Scientist: A phenylalanine sits on a strand of our target, the Bacillaceae gas vesicle protein GvpO, among tyrosines and charged side chains. What does such a surface want from a 90-residue minibinder?

The target is: MKTEEIISTTKDYFREYLAPVHRITAITSRGKNWEVGVEVIEEKEYMKRYGRDQLIGTYLVRLDEDLEVTSFERTSLRKRTSTSIHGEEEAE

The starting binder is: SKELIKRLTTRVIMEMAAGNPGFEGPVDVKDMKKRHKRYVKKYGGLKAFVYRVARSLTKKEYPNLSDKEVDKLAKEVAEELEPVLKKLLQ

Predicted complex (target, then binder):
Amino acid sequence: MKTEEIISTTKDYFREYLAPVHRITAITSRGKNWEVGVEVIEEKEYMKRYGRDQLIGTYLVRLDEDLEVTSFERTSLRKRTSTSIHGEEEAE
Amino acid sequence: SKELIKRLTTRVIMEMAAGNPGFEGPVDVKDMKKRHKRYVKKYGGLKAFVYRVARSLTKKEYPNLSDKEVDKLAKEVAEELEPVLKKLLQ
């Protein structure tokens, strides 16, 4: 099915060339093309080590009618709420 | 360590594909491939290009490491990433 192929292609692209997908948030048909909403937990291990908030990156990914990724854009980068203090490299 | 190499490798992939964490606007995959091919030519090879990016990022992420430590990590990251990015640029 198209939806399953879109999800699989997007997850594979992110796993290989960006960062593993946390979840797919939307799949939208745009004529013959597709737009896919993706969330990624960015730098999770890095943020833990330095005491910084975990970051969530939201991406808009475009696929053509052959389901090839043609573009991607990080549309937001936000912190989760945290009381932790900054790590050594950023605390001074 | 192997864990640090994997973490830096992931960061380099993201830096090369999407730019820095504060980047704006869409990344066109075709244009990205063209940019990377130009840099590969400029620096004399894919491994050399990857090494340069990895070195810069390692210095940024770990400013307390000596130049020798940075160079060693960047070389190891470049070795890890070259096969992956070779496929991407085909």
């Amino acid at each position: 099915m198209k939806t399953e192929e879109i999800i699989s292609t997007t997850k594979d692209y992110f796993r290989e060339y960006l960062a593993p997908v946390h979840r797919i948030t939307a799949i939208t048909s745009r004529g013959k093309n597709w737009e896919v909403g993706v969330e990624v937990i960015e730098e999770k291990e890095y943020m833990k080590r330095y005491g910084r908030d975990q970051l969530i990156g939201t991406y808009l990914v475009r696929l053509d009618e052959d389901l090839e990724v043609t573009s991607f854009e990080r549309t937001s980068l936000r912190k989760r709420t945290s009381t932790s203090i900054h790590g050594e490299e950023e605390a001074e | 360590s192997k864990e640090l190499i994997k973490r830096l490798t992931t960061r380099v992939i993201m830096e090369m594909a999407a730019g820095n964490p504060g980047f704006e606007g869409p990344v066109d995959v075709k244009d990205m491939k063209k940019r990377h091919k130009r840099y590969v030519k400029k620096y004399g090879g894919l491994k050399a290009f990857v090494y340069r990016v990895a070195r810069s990022l390692t210095k940024k992420e770990y400013p307390n490491l000596s130049d020798k430590e940075v160079d060693k990590l960047a070389k190891e990251v470049a070795e890890e990433l070259e096969p992956v990015l070779k496929k991407l640029l085909q």

Colleague: The structures and the shifts in binding all come from computation, not measurement. That phenylalanine is the target's F72. Each variant is compared with the parent, the best binder so far. The starting design has no reliably predicted placement, so I cannot say what its residues touch.

Scientist: Does D28E+K60R+L88F, in a binder loop, helix 3 and helix 4 respectively, bring stronger binding than the parent's?

Colleague: No, predicted binding weakens. The charges are preserved, and without a dependable pose no contact explains the loss.

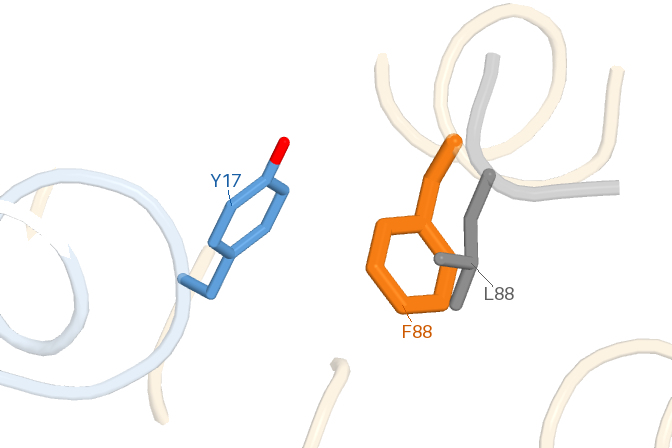
L88F is shown near target Y17, with the old side chain gray, the new one orange and the target residue blue. Only one of the repeated predictions is pictured each time, with dashes for its possible hydrogen bonds; the text counts only contacts that most of the models share.

Scientist: Does pairing a helix 1 change with that loop change, I13L+D28E, make the binder less effective?

Colleague: Yes, it is predicted to be less effective. Leucine only moves a branch and glutamate adds one carbon, but the placement stays uncertain, as does the cause.

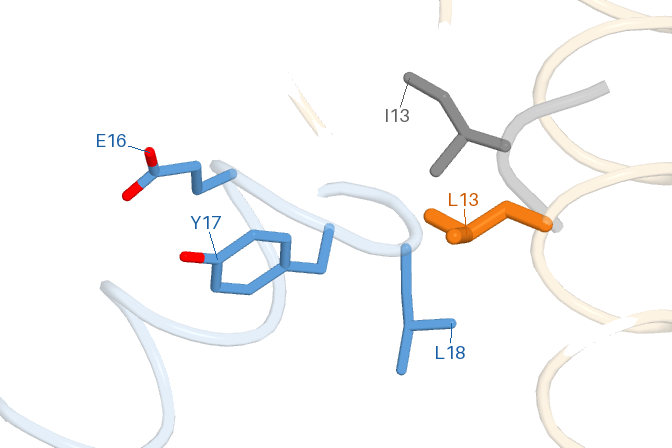
I13L is shown with target E16, Y17 and L18.

Scientist: With the helix 4 change added, would I13L+D28E+L88F lose grip?

Colleague: Yes, its modelled grip loosens. Adding an aromatic ring does not settle this variant on the target.

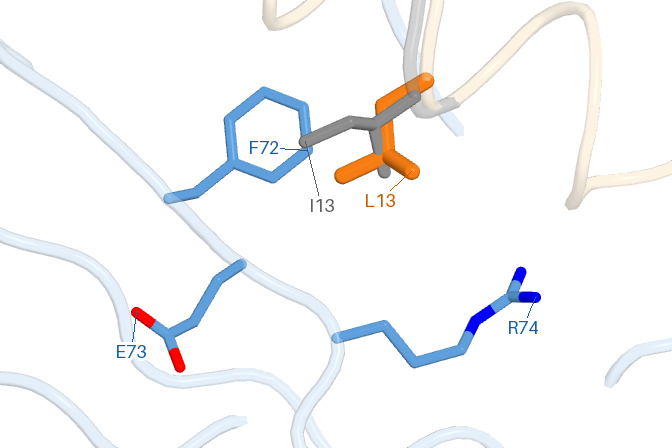
I13L is shown with target F72, E73 and R74.

Scientist: Does K60R+L88F, just the changes in helices 3 and 4, strengthen binding?

Colleague: No, predicted binding roughly matches the parent's. The pose is still unresolved, and the starting design remains the parent.

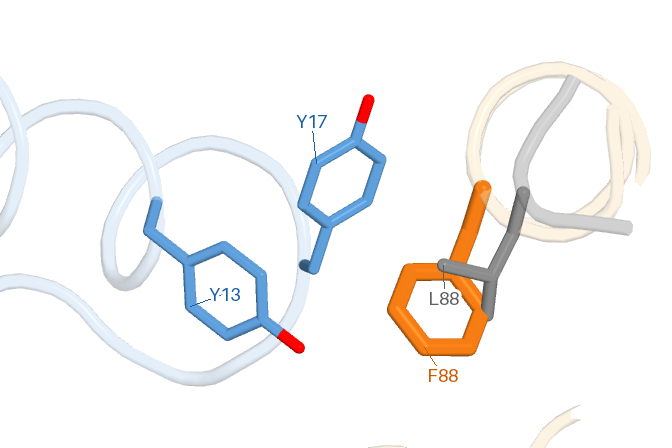
L88F is shown with target Y13 and Y17.

Scientist: I13L+G22Y+D28E includes a tyrosine in place of a loop glycine. Is that binder less effective?

Colleague: Yes, according to the prediction. I13L+D28E already fares worse without it, so I cannot single out the tyrosine.

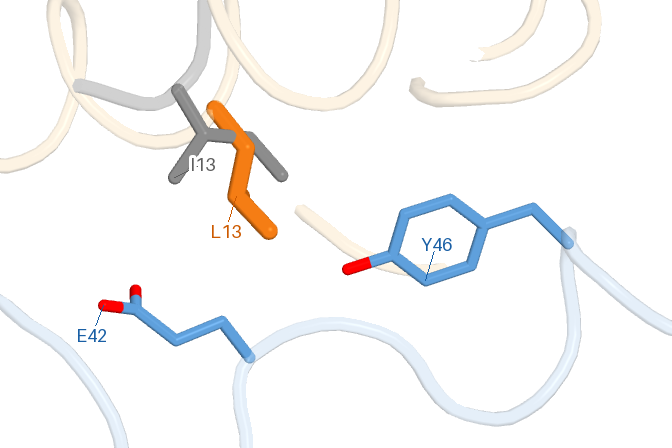
I13L is shown with target E42 and Y46.

Scientist: Would G22A+V27W, which enlarges two loop residues, loosen the grip?

Colleague: Yes, the expected grip is looser. Lost flexibility or added bulk might disturb the loop, though there is no trustworthy pose to check.

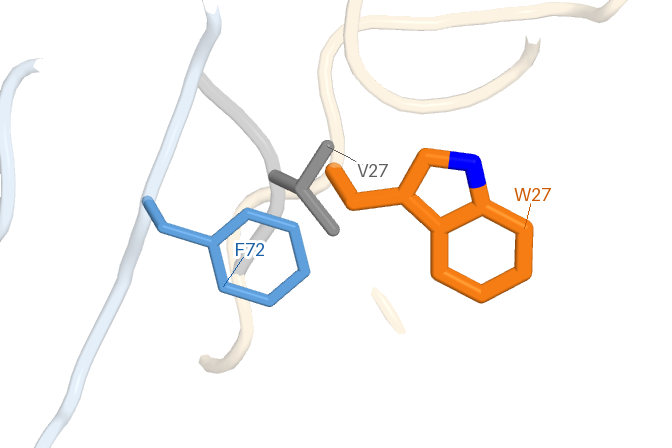
V27W is shown with target F72.

Scientist: R7K+A18P+E61I changes helix 1 twice and helix 3 once. Does stronger binding result?

Colleague: No, computed binding weakens. Proline lacks the backbone hydrogen that a helix uses for bonding, which makes it a suspect, but only one of three.

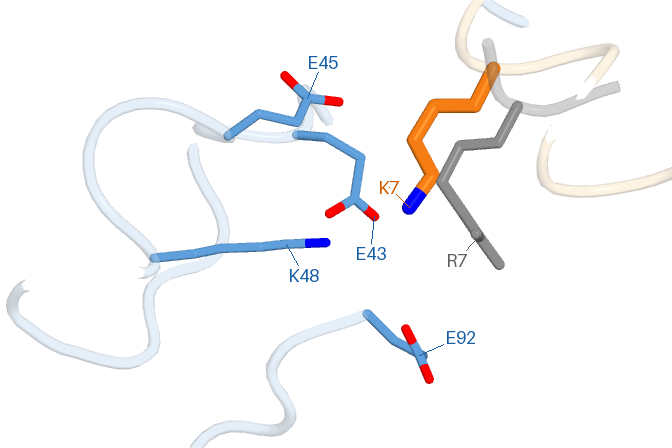
R7K is shown with target E43, E45, K48 and E92.

Scientist: Does V27E+L88I, in the loop and helix 4, render the binder less effective?

Colleague: Yes, it is less effective in the model. A charge replaces a hydrophobic loop residue, but I cannot tell what either new side chain meets.

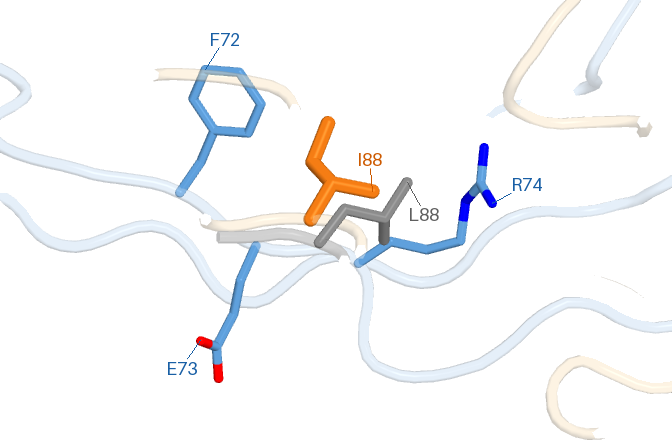
L88I is shown with target F72, E73 and R74.

Scientist: Would V27A+E61L, trimming that loop valine and removing a helix 3 charge, lose grip?

Colleague: Yes, its predicted grip slackens, again with no clear placement. Larger, charged and smaller replacements for binder V27 all appear in weaker variants, so valine may suit the position, though it never changes alone.

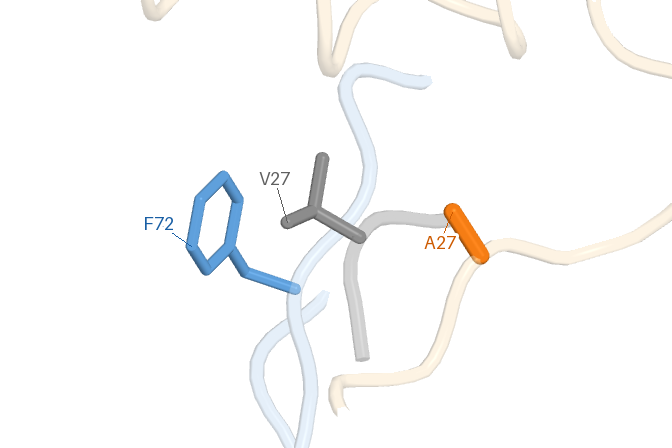
V27A is shown with target F72.

Scientist: Does F23M+V29T, in the loop and helix 2, improve binding?

Colleague: No, binding is predicted to weaken. Losing a ring and trading a methyl for a hydroxyl may remove useful hydrophobic surface, but the pose is too uncertain to tell.

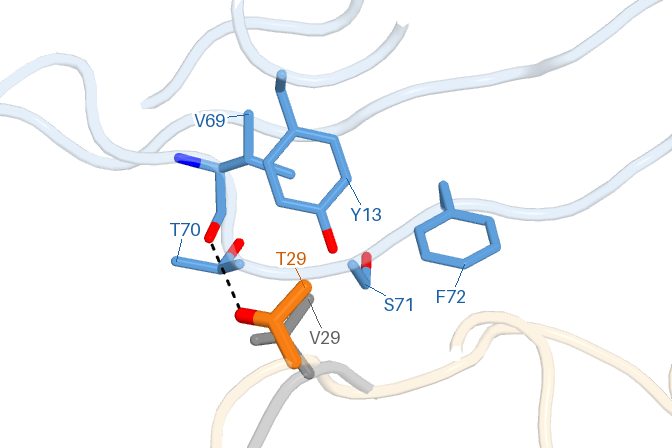
V29T is shown with target Y13, V69, T70, S71 and F72.

Scientist: Back in helices 1 and 3, does R7Q+A18I+E61S make the binder less effective?

Colleague: No, it is predicted to be more effective, and it becomes the parent. A credible pose emerges, with binder I18 resting against target Y59, F72 and R74. Binder Q7 makes no consistent contact, and S61 only grazes target Y46 and K48. Isoleucine plausibly fills space between the rings and the arginine's hydrocarbon stem, although any of the three changes could contribute.

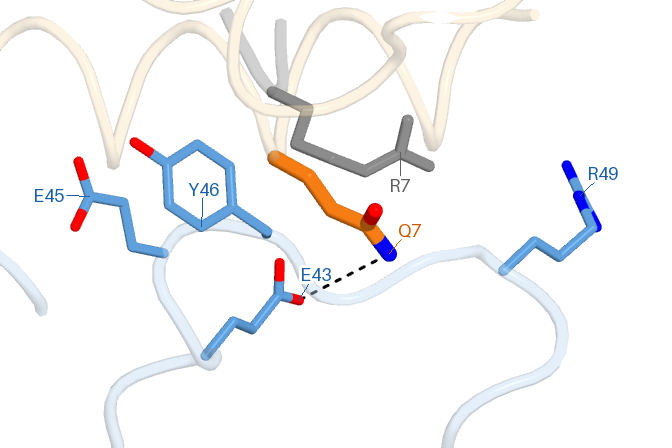
R7Q is shown with target E43, E45, Y46 and R49.

Scientist: In this parent's loop, N20 brushes target E45 and R74, and F23 lies against target R74, S76 and L77. Binder M32, in helix 2, meets target F72. Would N20E+F23E+M32L lose grip?

Colleague: Yes, the computed grip loosens, and the pose becomes uncertain. Glutamate might look attractive near an arginine, but it probably cannot replace the broad packing face of phenylalanine. The other two changes may also cost something.

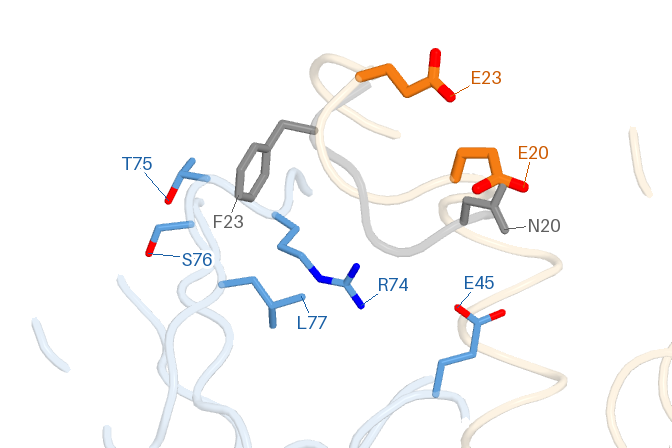
F23E and N20E are shown with target E45, R74, T75, S76 and L77.

Scientist: Binder Q7 and R52, in helices 1 and 3, have no lasting target contacts, while M32 touches target F72. Does Q7R+M32H+R52Y bind more strongly?

Colleague: No, predicted binding weakens sharply, and no reliable placement remains. Histidine is more polar and less pliable than methionine, so I suspect it fits that ring poorly, though it is not tested alone.

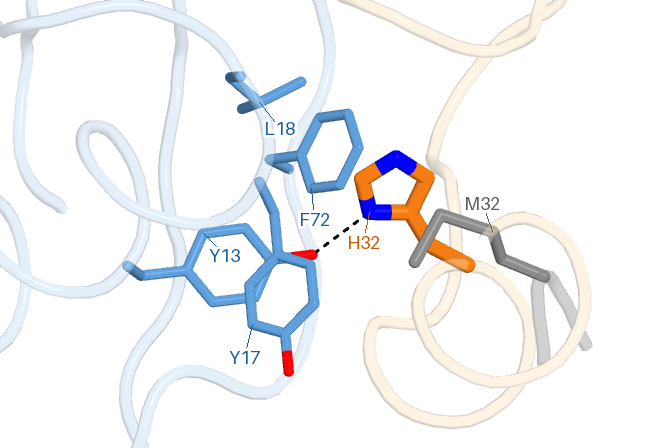
M32H is shown with target Y13, Y17, L18 and F72.

Scientist: The binder's loop residue D28 skims target T70 and S71, and its L88, in helix 4, leans on target Y17. Does D28E+L88F leave it less effective?

Colleague: No, the prediction is a more effective binder, and both changes carry forward. Each new residue keeps its predecessor's partners. Elsewhere, binder I13 loses its packing with target Y17, as does binder F23 with target R74. Phenylalanine may offer the tyrosine a better, aromatic surface, but the contacts alone do not explain the gain or divide the credit.

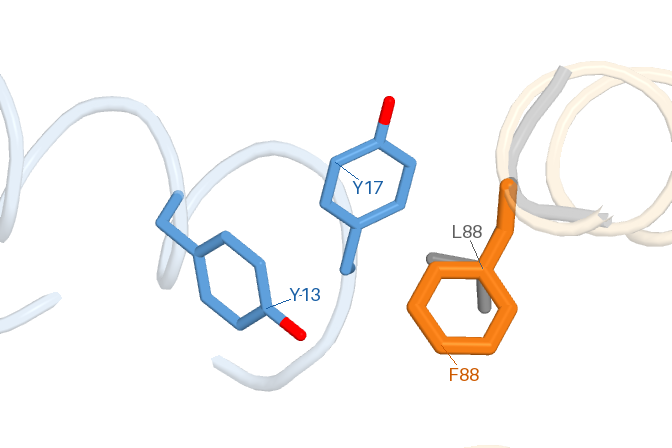
L88F is shown with target Y13 and Y17.

Scientist: Binder I18 sits against target Y59, F72 and R74, and the loop's G25 just reaches target E73. Would I18S+G25E lose its hold?

Colleague: Yes, its modelled hold is far looser, with no dependable pose. Serine is probably too small and polar for that aromatic patch, and the new glutamate could be repelled by target E73.

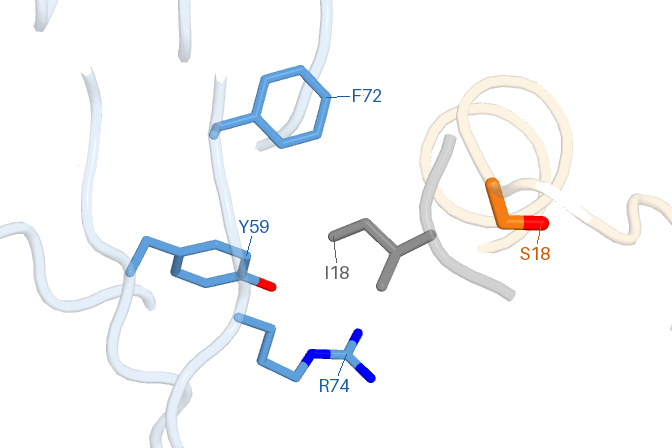
I18S is shown with target Y59, F72 and R74.

Scientist: G25T+P63D changes that same glycine and a loop proline with no stable target contact. Does it bring stronger binding?

Colleague: No, predicted binding is much weaker. Binder T25 lightly touches target F72 and E73, and binder M14 gains packing with target A19, so the contacts do not account for the drop. Both replacements for G25 accompany large losses, suggesting that the loop needs glycine's backbone freedom, though losing the proline could matter too.

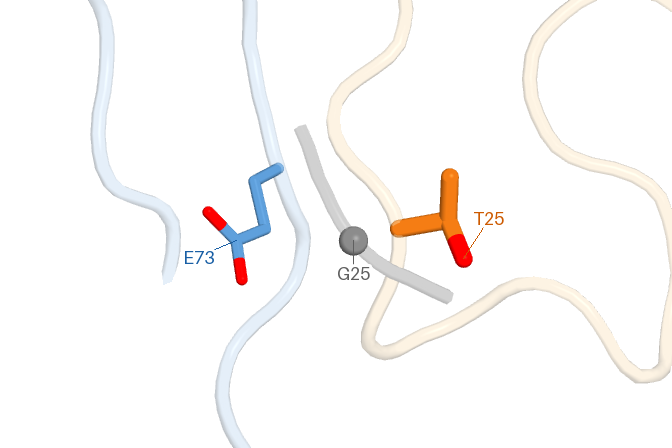
G25T is shown with target E73.

Scientist: Binder I13, in helix 1, rests on target L18, while K60, in helix 3, has no regular partner. Does I13L+K60R make the binder less effective?

Colleague: No, it is predicted to be far more effective, and it becomes the parent. Binder L13 now lies against target Y17, binder R60 packs and forms a salt bridge with target E45, and binder M14 gains target A19. Leucine's branching may fit the target helix better, while arginine's longer reach may secure the charge pair. Their shares are unknown. Both changes appear in variants that fail to improve the starting design, so their value seems to depend on the surrounding interface.

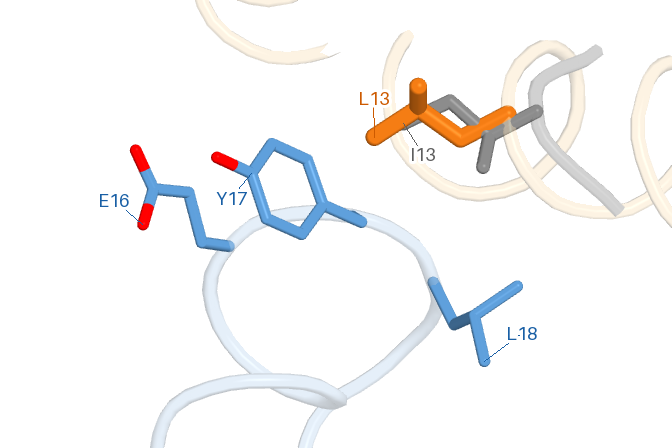
I13L is shown with target E16, Y17 and L18.

Scientist: Here binder I18 still meets target Y59, F72 and R74, and F23 covers target R74, S76 and L77. Binder V29, in helix 2, contacts target V69, T70 and F72, with a backbone hydrogen bond to T70. Would I18F+F23D+V29E lose grip?

Colleague: Yes, the expected grip loosens greatly, and the placement is no longer clear. Two hydrophobic contacts become acids, which are costly to bury, and phenylalanine may crowd the space isoleucine fills. Any of these could be responsible.

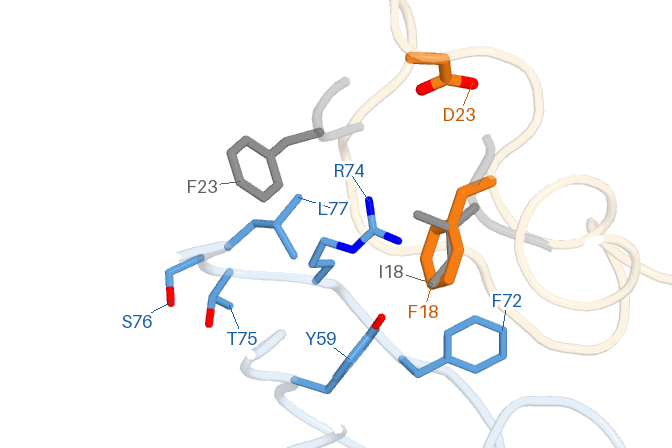
I18F and F23D are shown with target Y59, F72, R74, T75, S76 and L77.

Scientist: In the binder's loop, N20 now has no steady partner and G22 grazes target R74. Binder M32 still rests on target F72. Does N20G+G22Y+M32Q strengthen binding?

Colleague: No, computed binding falls steeply. The pose shifts, neither new loop residue holds a contact, and binder Q32 merely brushes target Y13. Binder I18 also loses target F72. As with histidine, a polar replacement for methionine may undermine packing around that ring. The leucine variant also fares worse, so shape may count too, but each comes with other changes.

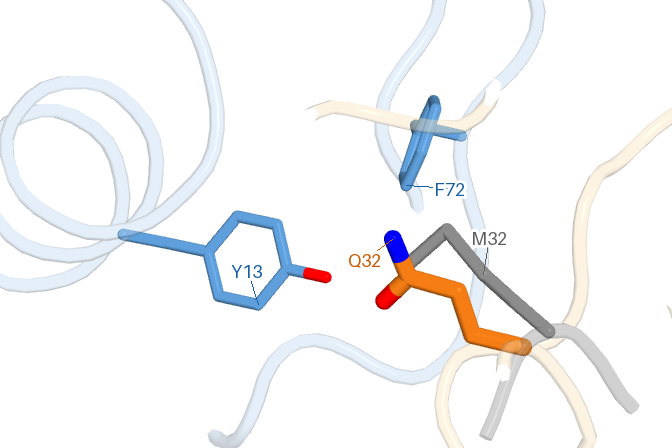
M32Q is shown with target Y13 and F72.

Scientist: Which design comes out best overall?

Colleague: The one carrying R7Q+I13L+A18I+D28E+K60R+E61S+L88F. It has a confidently modelled interface and is predicted to bind far better than the start.

Its sequence is: SKELIKQLTTRVLMEMAIGNPGFEGPVEVKDMKKRHKRYVKKYGGLKAFVYRVARSLTKRSYPNLSDKEVDKLAKEVAEELEPVLKKFLQ

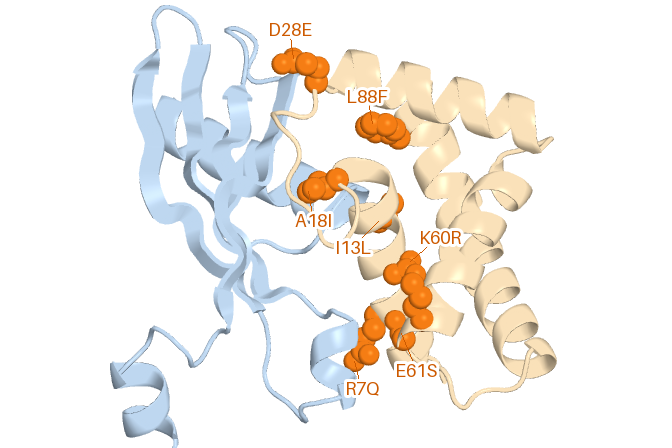
The final complex shows the target in pale blue and the binder in pale orange, with side chains that differ from the start as orange spheres.

Scientist: So what does this target want from a binder?

Colleague: The predictions favor hydrophobic cover for target F72, supplied by binder A17, I18, V27, V29 and M32. A branched aliphatic residue at 18 also reaches target Y59 and R74, and a flexible methionine seems to suit 32. The backbones of binder V27 and V29 hydrogen-bond to target F72 and T70 respectively. Further along that strand, binder P26 meets target E73, and the ring of binder F23 covers target R74, S76 and L77.

They also favor a second patch, with binder L13, V84 and aromatic F88 around target Y17, and binder T10 and M14 against target A19. Positive side chains complete the interface, with binder R60 pairing with target E45 and binder K87 with target E16.

Because the changes come in groups, the warnings are inferences. The predictions disfavor polar or charged residues at binder positions 18, 23, 29 and 32, proline or a bulky ring at 18, and replacing the loop's G22, G25 or V27.